# Designing a minibinder against gluconate 5-dehydrogenase

The target is a bacterial gluconate 5-dehydrogenase, possibly just one domain of it. Its site combines a β-strand available for backbone pairing with a neighbouring, largely hydrophobic helix face.

Target sequence: MVDFSLKGKVALITGASYGIGFAIATGMAEAGATIVFNDIKQELVDKGIAAYKEIGIKAYGYVCDVTNESQVNELVAKIEKEVGVIDILVNVCVPALCSKRFPELIPSSPSAIGK

Starting binder, 66 residues: YMEIEIRHEGKRYRLNPYIDNYFITIPIRIEDEHGNVERRVVRTPRPSTPPEQGDVIVEQMIRAMQ

Predicted starting complex, target first:
Amino acid sequence: MVDFSLKGKVALITGASYGIGFAIATGMAEAGATIVFNDIKQELVDKGIAAYKEIGIKAYGYVCDVTNESQVNELVAKIEKEVGVIDILVNVCVPALCSKRFPELIPSSPSAIGK
Amino acid sequence: YMEIEIRHEGKRYRLNPYIDNYFITIPIRIEDEHGNVERRVVRTPRPSTPPEQGDVIVEQMIRAMQ
Repeated sequence: MVDFSLKGKVALITGASYGIGFAIATGMAEAGATIVFNDIKQELVDKGIAAYKEIGIKAYGYVCDVTNESQVNELVAKIEKEVGVIDILVNVCVPALCSKRFPELIPSSPSAIGK
Repeated sequence: YMEIEIRHEGKRYRLNPYIDNYFITIPIRIEDEHGNVERRVVRTPRPSTPPEQGDVIVEQMIRAMQ
């Protein structure tokens, strides 16, 4: 069990309705992080939220196709408005599909990204 | 394949965990606030279940920030 060093951080884990992404998010929540995740369908998001709730984690879920840059930009804006600046990004996907879009959207400034 | 990017206390961390039949291998890149880069690789026996695999990855994230 991990704790303390992620307190106050907002973590976005892509495709984390189940599987290894879900497991990483669970561990990060136990370390104090606020969990945000996405998936490609509302059905998957709903199932993920229910699974997190079952183990006592409040997680914010969003529908987003991470291969679509416009949807990724909209997702980041929603998260920043509704939850907070993303401090940690976990991409559970192949590089051509996900990582290019998210790393460019996470600012490096302490005042803009958090710490 | 996964990629973890962390920004913490002016440092930037990148972890790229990958899991094979026997191990979890985690290349780690740490860039301090001055632009200096440290690289290391952690390799541990693979737990059989995704929750256990996730625990290992999160532990290495936290250790990297210490």

Every structure and effect reported here rests on computation rather than measurement.

Initially, the binder's first strand paired with target Leu89 and Asn91, while its helix lay against target Ile24, Gly27 and Met28. Each variant was made from, and ranked against, the current lead, meaning the best design up to that point.

## The N-terminus and the start of the helix

The first variant combined Tyr1Ile and Met2Trp in the binder's opening loop, where Tyr1 rested on target Pro95 and Met2 on target Ile20 and Val92. Predicted binding was essentially unchanged, and the starting design stayed. In a shifted pose, tryptophan covered more of the hydrophobic patch while isoleucine only grazed the target, so a gain and a loss may have cancelled.

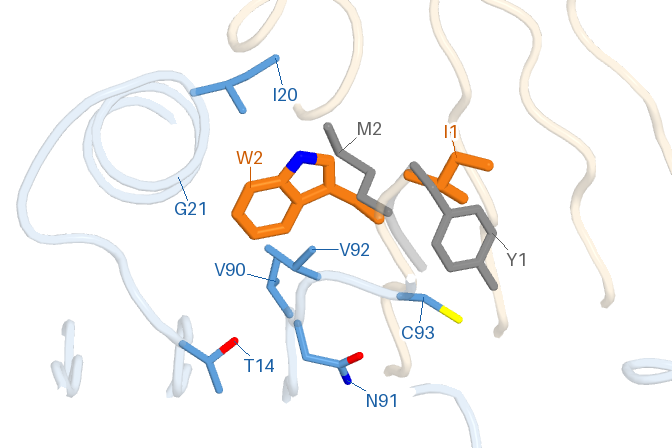
Tyr1Ile and Met2Trp near target Ile20, Val90 and Val92, with old side chains gray, new ones orange and target residues blue. Dashes in these pictures mark polar contacts in a single prediction; a bond that most other predictions lack is treated as absent in the text.

Met2Arg replaced the same methionine, beside target Ile20 and Val92, on its own. This variant was predicted to bind far worse. It could not be placed reliably on the target, but a plausible cause is the cost of burying a charge among hydrophobic side chains.

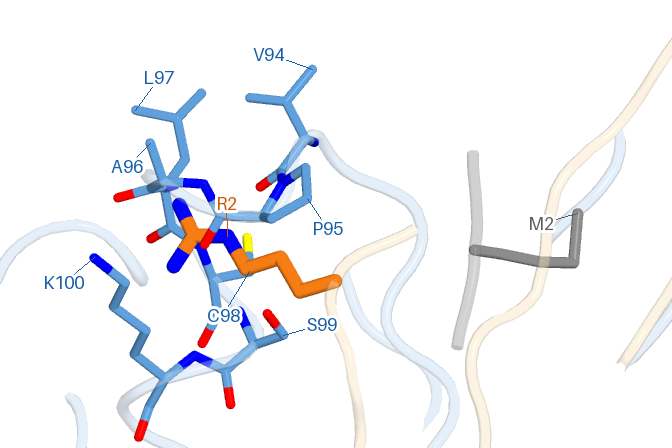
Met2Arg, laid onto the earlier design's pose, with target Val94 through Lys100.

Pro51Arg changed a residue early in the binder's helix that only brushed target Ala23. Predicted binding was greatly improved, making this the current lead. Arg51 formed a salt bridge with target Glu30, and elsewhere binder His8, Ile19 and Met61 gained contacts with target Lys9, Ile20 and Ile88, respectively. The charge pair may have helped, but simply removing proline, which constrains the backbone, could have let the helix settle.

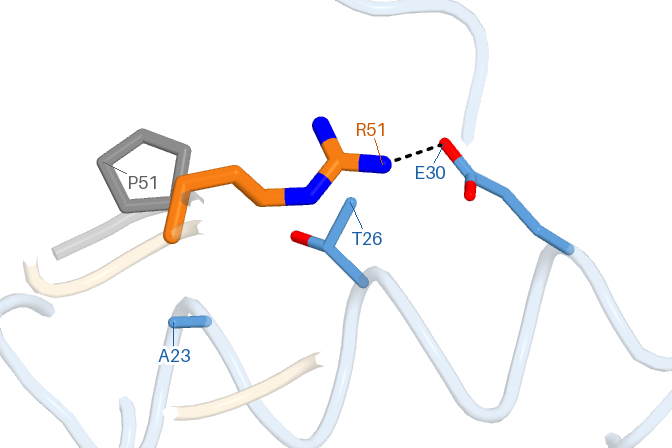
Pro51Arg with target Ala23, Thr26 and Glu30.

Tyr1Ser altered the binder's first residue, whose backbone now hydrogen-bonded to target Cys93. The mutation was expected to reduce affinity and was dropped. Serine made little contact, and the strand pairing slipped: binder Glu3 moved from target Asn91 to Cys93, and binder Glu5 from target Leu89 to Asn91. A larger first residue may help hold this alignment, called the strand register.

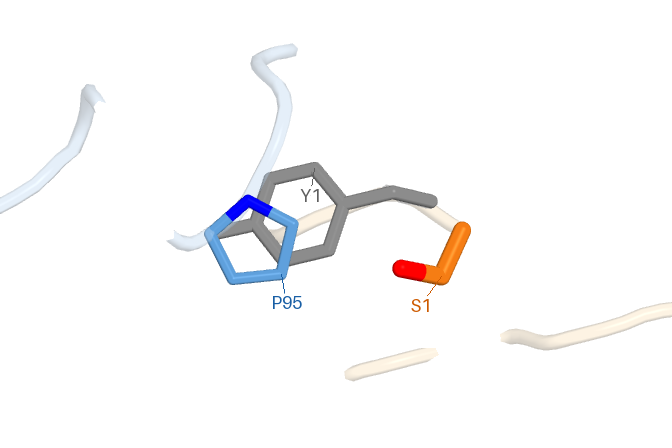
Tyr1Ser near target Pro95, with the old binder laid onto the new pose.

Met2Val shortened a binder side chain that now lay against target Ile20 and Ile24. Predicted binding held steady, and methionine stayed. Valine touched target Ile24 and Val92, suggesting that this patch accepts hydrophobic residues of different sizes.

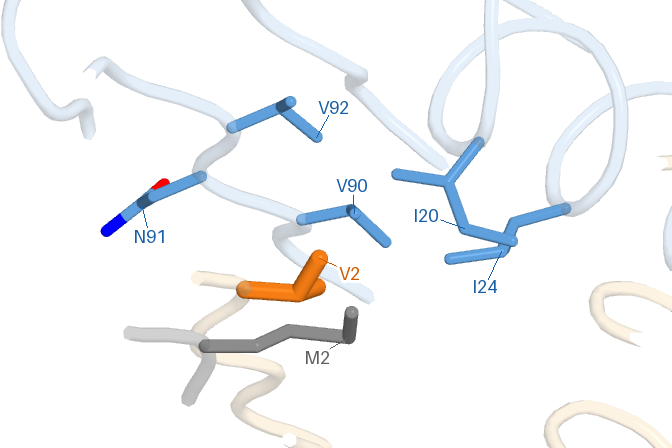
Met2Val with target Ile20, Ile24 and Val92.

## The sheet and the helix face

Arg12Glu and Pro27Tyr came together in the binder's second and third strands. Arg12 had skimmed target Ser108, while Pro27 had no lasting partner. The variant was predicted to bind about as well and was not kept. Although the pose moved, neither new residue engaged the target, which may explain the indifference.

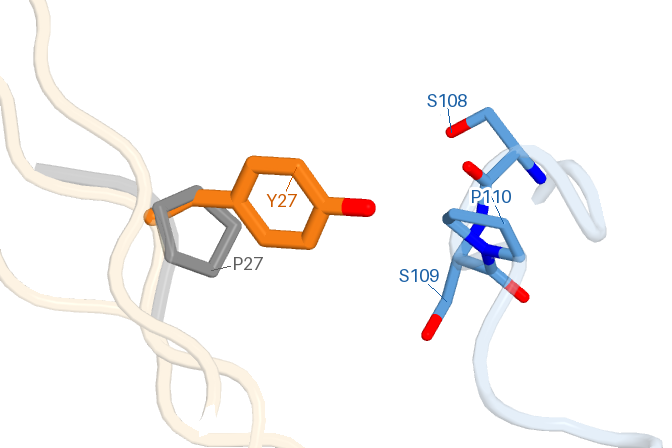
Pro27Tyr near target Ser108, Ser109 and Pro110, with the old binder laid onto the new pose.

Arg7Trp was paired with Arg12Met. In the binder's first strand, Arg7 had bonded to the backbone of target Asp87 and leaned on Pro107; binder Arg12 lay near target Ser108. Predicted binding was reduced, so both arginines stayed. Trp7 nestled against target Leu89, Pro103, Ser109 and Pro110, Met12 found no partner, and the register slipped again. The added packing apparently could not make up for the rearrangement.

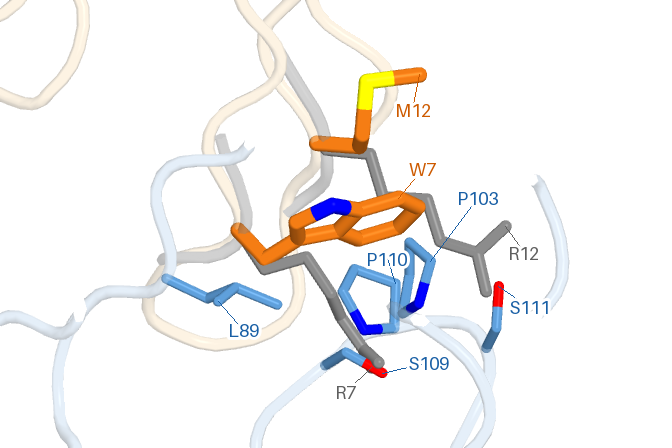
Arg7Trp and Arg12Met near target Leu89, Pro103 and Pro110, with the old binder laid onto the new pose.

In the binder's helix, Gln53Met changed a residue at the fringe of target Ile20, and Met65Ser one resting on target Leu6. The pair was expected to reduce affinity sharply and was discarded. Met53 settled against Ile20, but Ser65 let go of Leu6 and the register slipped. Losing a hydrophobic anchor is a plausible cause, though neither mutation was tested alone.

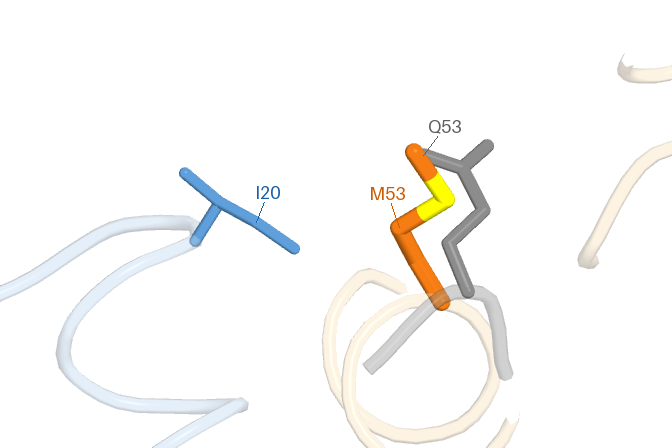
Gln53Met with target Ile20.

Glu5Tyr and Pro50Leu spanned the binder's strand and helix. Glu5 had paired with target Leu89 and touched Pro103, while Pro50 hardly reached target Ile20 and Ala23. This variant was predicted to bind better and became the current lead. Tyr5 kept the backbone bond and added side-chain packing against Leu89, while Leu50 covered target Gly19 and Ile20. Either mutation could have helped by burying nonpolar surface, as could the loss of proline.

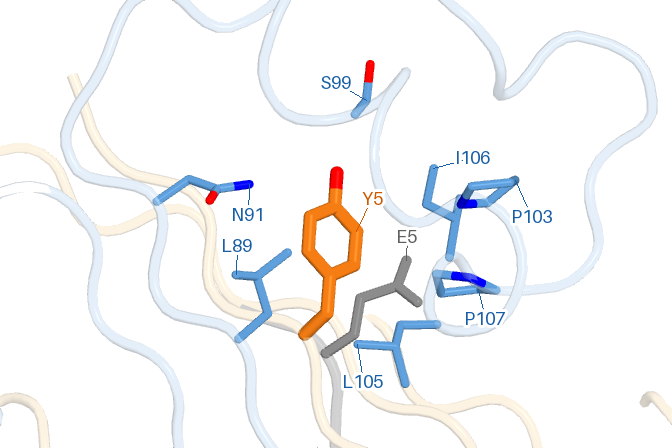
Glu5Tyr with target Leu89, Pro103 and Ile106.

Glu31Asn changed a third-strand binder residue with no stable contact, while Arg51Val replaced the arginine touching target Thr26 and Glu30. Predicted binding was about the same, and the current lead stood. Val51 merely grazed target Ala23. The salt bridge thus seemed dispensable, pointing to proline removal as the source of the earlier gain at this position.

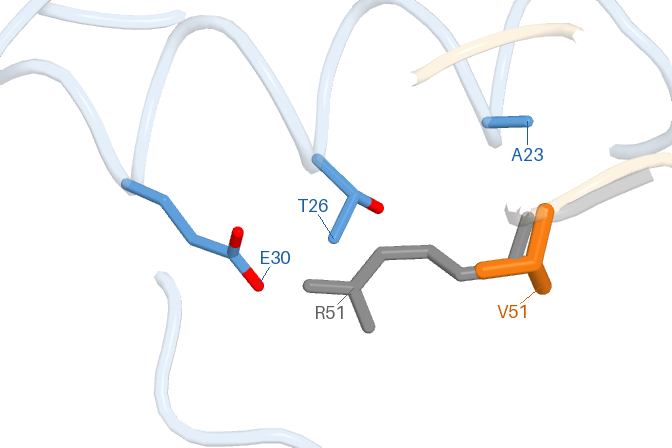
Arg51Val with target Ala23, Thr26 and Glu30.

Tyr1Glu and Tyr5Phe replaced binder tyrosines, the former contacting target Cys93 and Pro95, the latter target Leu89. Together they were expected to enhance affinity, and both were carried forward. Glu1 rested against Cys93 without the backbone bond, while Phe5 held Leu89 and also reached target Ile106. A ring without a hydroxyl may suit those aliphatic neighbours, but the credit cannot be divided.

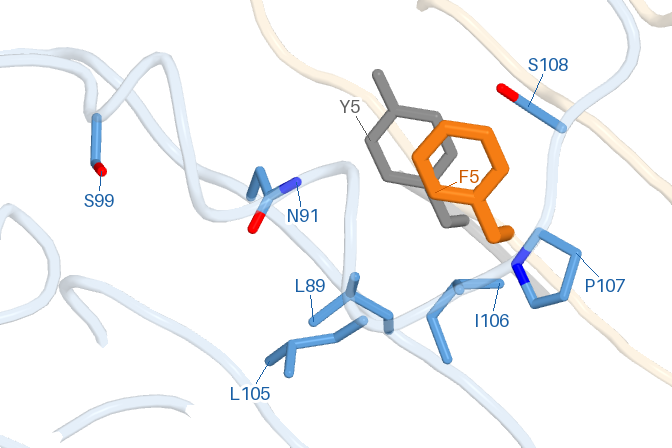
Tyr5Phe with target Leu89, Asn91 and Ile106.

## The rim and the hydrophobic patch

Arg39Leu changed a residue in the binder's fourth strand that lay against target Ile113. Predicted binding was unchanged, and arginine remained. Leucine lost the contact, suggesting that it contributed little.

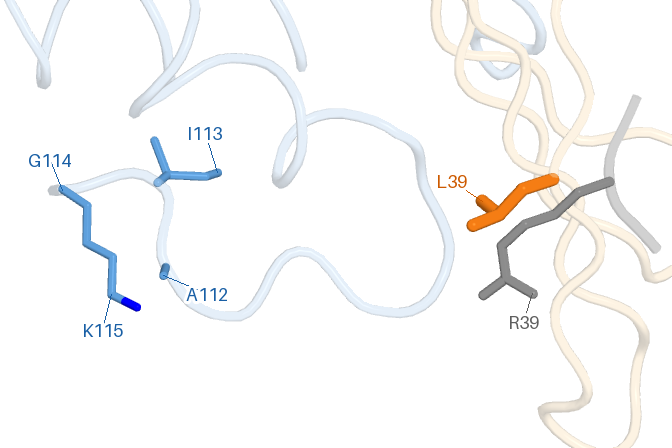
Arg39Leu with target Ala112 through Lys115.

Arg14Glu, at a second-strand binder position without a regular partner, accompanied Arg51Ser, opposite target Thr26 and Glu30. The variant was predicted to bind similarly and was set aside. Glu14 stayed free and Ser51 only brushed target Ala23, again implying that position 51 did not need a charge.

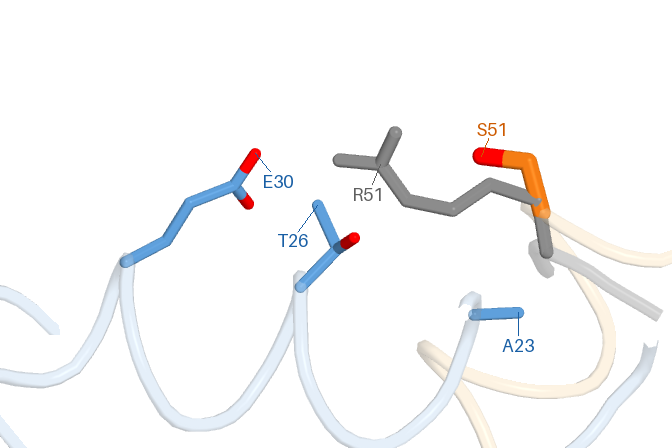
Arg51Ser with target Ala23, Thr26 and Glu30.

Arg12Lys and Leu50Val came next. Binder Arg12 by now hydrogen-bonded to target Ser109, and binder Leu50 covered target Gly19 and Ile20. Expected affinity hardly moved, so neither was adopted. Lys12 lost the bond and skimmed target Glu104, whereas Val50 kept leucine's partners. The hydrogen bond was probably worth little, as is common where water competes.

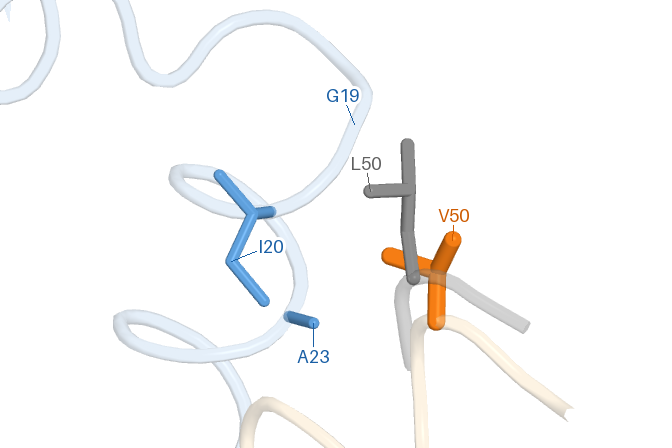
Leu50Val with target Gly19, Ile20 and Ala23.

Tyr18Glu altered a binder loop residue with no lasting contact, and Asp55Asn a helix residue close to the like charge of target Glu30. Predicted binding stayed level, leaving the current lead in place. Glu18 found no partner, and Asn55 lightly touched target Gly27 and Glu30. Any repulsion it relieved was probably mild.

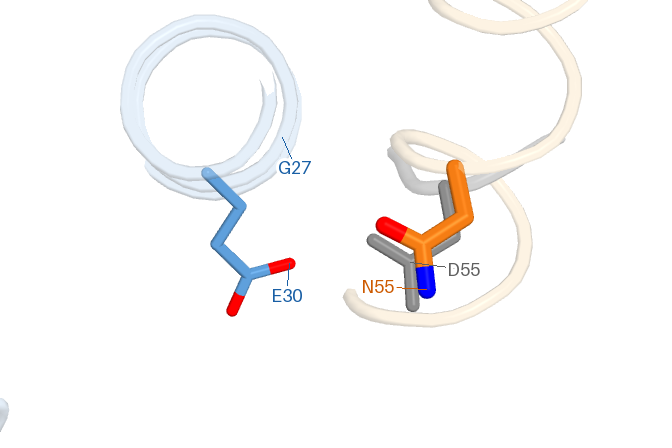
Asp55Asn with target Gly27 and Glu30.

His8Glu was combined with Met61Val. On the binder's first strand, His8 had hydrogen-bonded to target Lys9; on its helix, Met61 touched target Met28 and Ile88. The variant was predicted to bind neither better nor worse and was not retained. Glu8 formed a salt bridge with Lys9, while Val61 kept Met28 but lost Ile88, so opposing effects may have balanced.

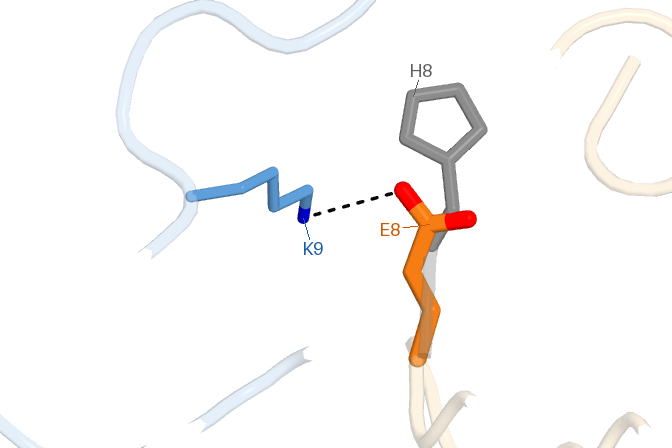
His8Glu with target Lys9.

Leu50Ser and Glu59Asp both fell in the binder's helix, where Leu50 covered target Gly19 and Ile20 and Glu59 grazed target Met1. No real change in affinity was predicted, and the current lead stood. Both new residues made only glancing contacts. Leucine's packing therefore seemed unnecessary, suggesting that the gain from Glu5Tyr with Pro50Leu owed more to the aromatic ring or to losing proline.

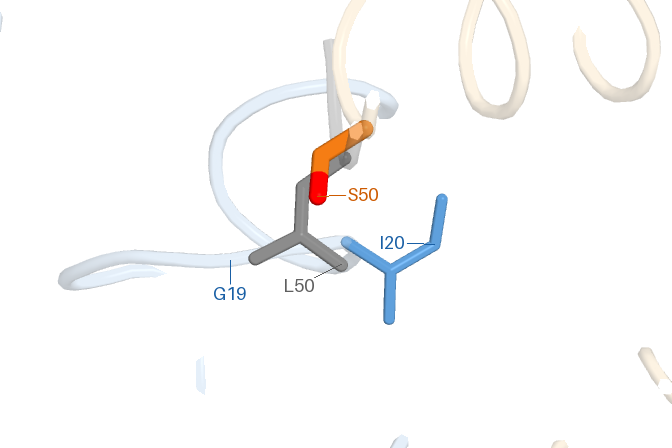
Leu50Ser with target Gly19 and Ile20.

Met2Ile and Arg39Tyr changed the binder's loop contact with target Ile20 and Ile24 and its strand contact with target Ile113. Predicted binding was much the same, and neither was kept. Ile2 preserved methionine's partners, Tyr39 lost its contact, and binder Glu1 gained a backbone bond to target Cys93. Hydrophobic character again seemed to matter more than shape at position 2.

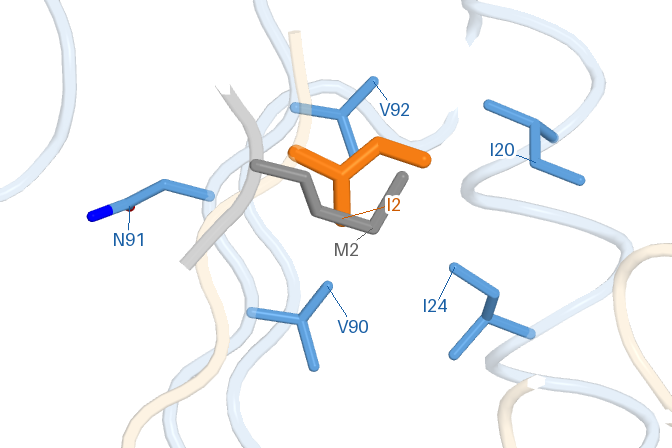
Met2Ile with target Ile20, Ile24 and Val92.

## The whole interface

The best design carried Tyr1Glu, Glu5Phe, Pro50Leu and Pro51Arg. It was predicted to bind far better than the start, with a confidently modelled interface.

Final sequence: EMEIFIRHEGKRYRLNPYIDNYFITIPIRIEDEHGNVERRVVRTPRPSTLREQGDVIVEQMIRAMQ

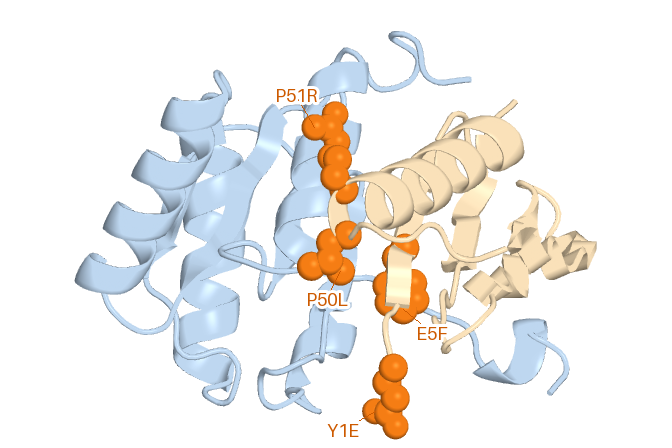
The final complex, with the target pale blue, the binder pale orange and side chains that differ from the start as orange spheres.

The predictions favor a binder strand whose residues 3, 5 and 7 pair with the backbone of target Asn91, Leu89 and Asp87. Along it, they favor a hydrophobic residue at position 2 facing target Ile20 and Ile24, and probably an aromatic ring at position 5 against target Leu89 and Ile106. Binder Ile4, Ile6, Ile57, Val58 and Ile62 supply further nonpolar packing, though they were never varied.

In the binder's helix, the predictions favor replacing proline at position 51, and perhaps 50, with considerable freedom in the replacement, and probably keeping a hydrophobic residue at 65 against target Leu6. Polar contacts around the rim appear largely negotiable. The things to avoid are arginine at position 2 and the changes that came with a slipped register: Tyr1Ser, Arg7Trp with Arg12Met, and Gln53Met with Met65Ser.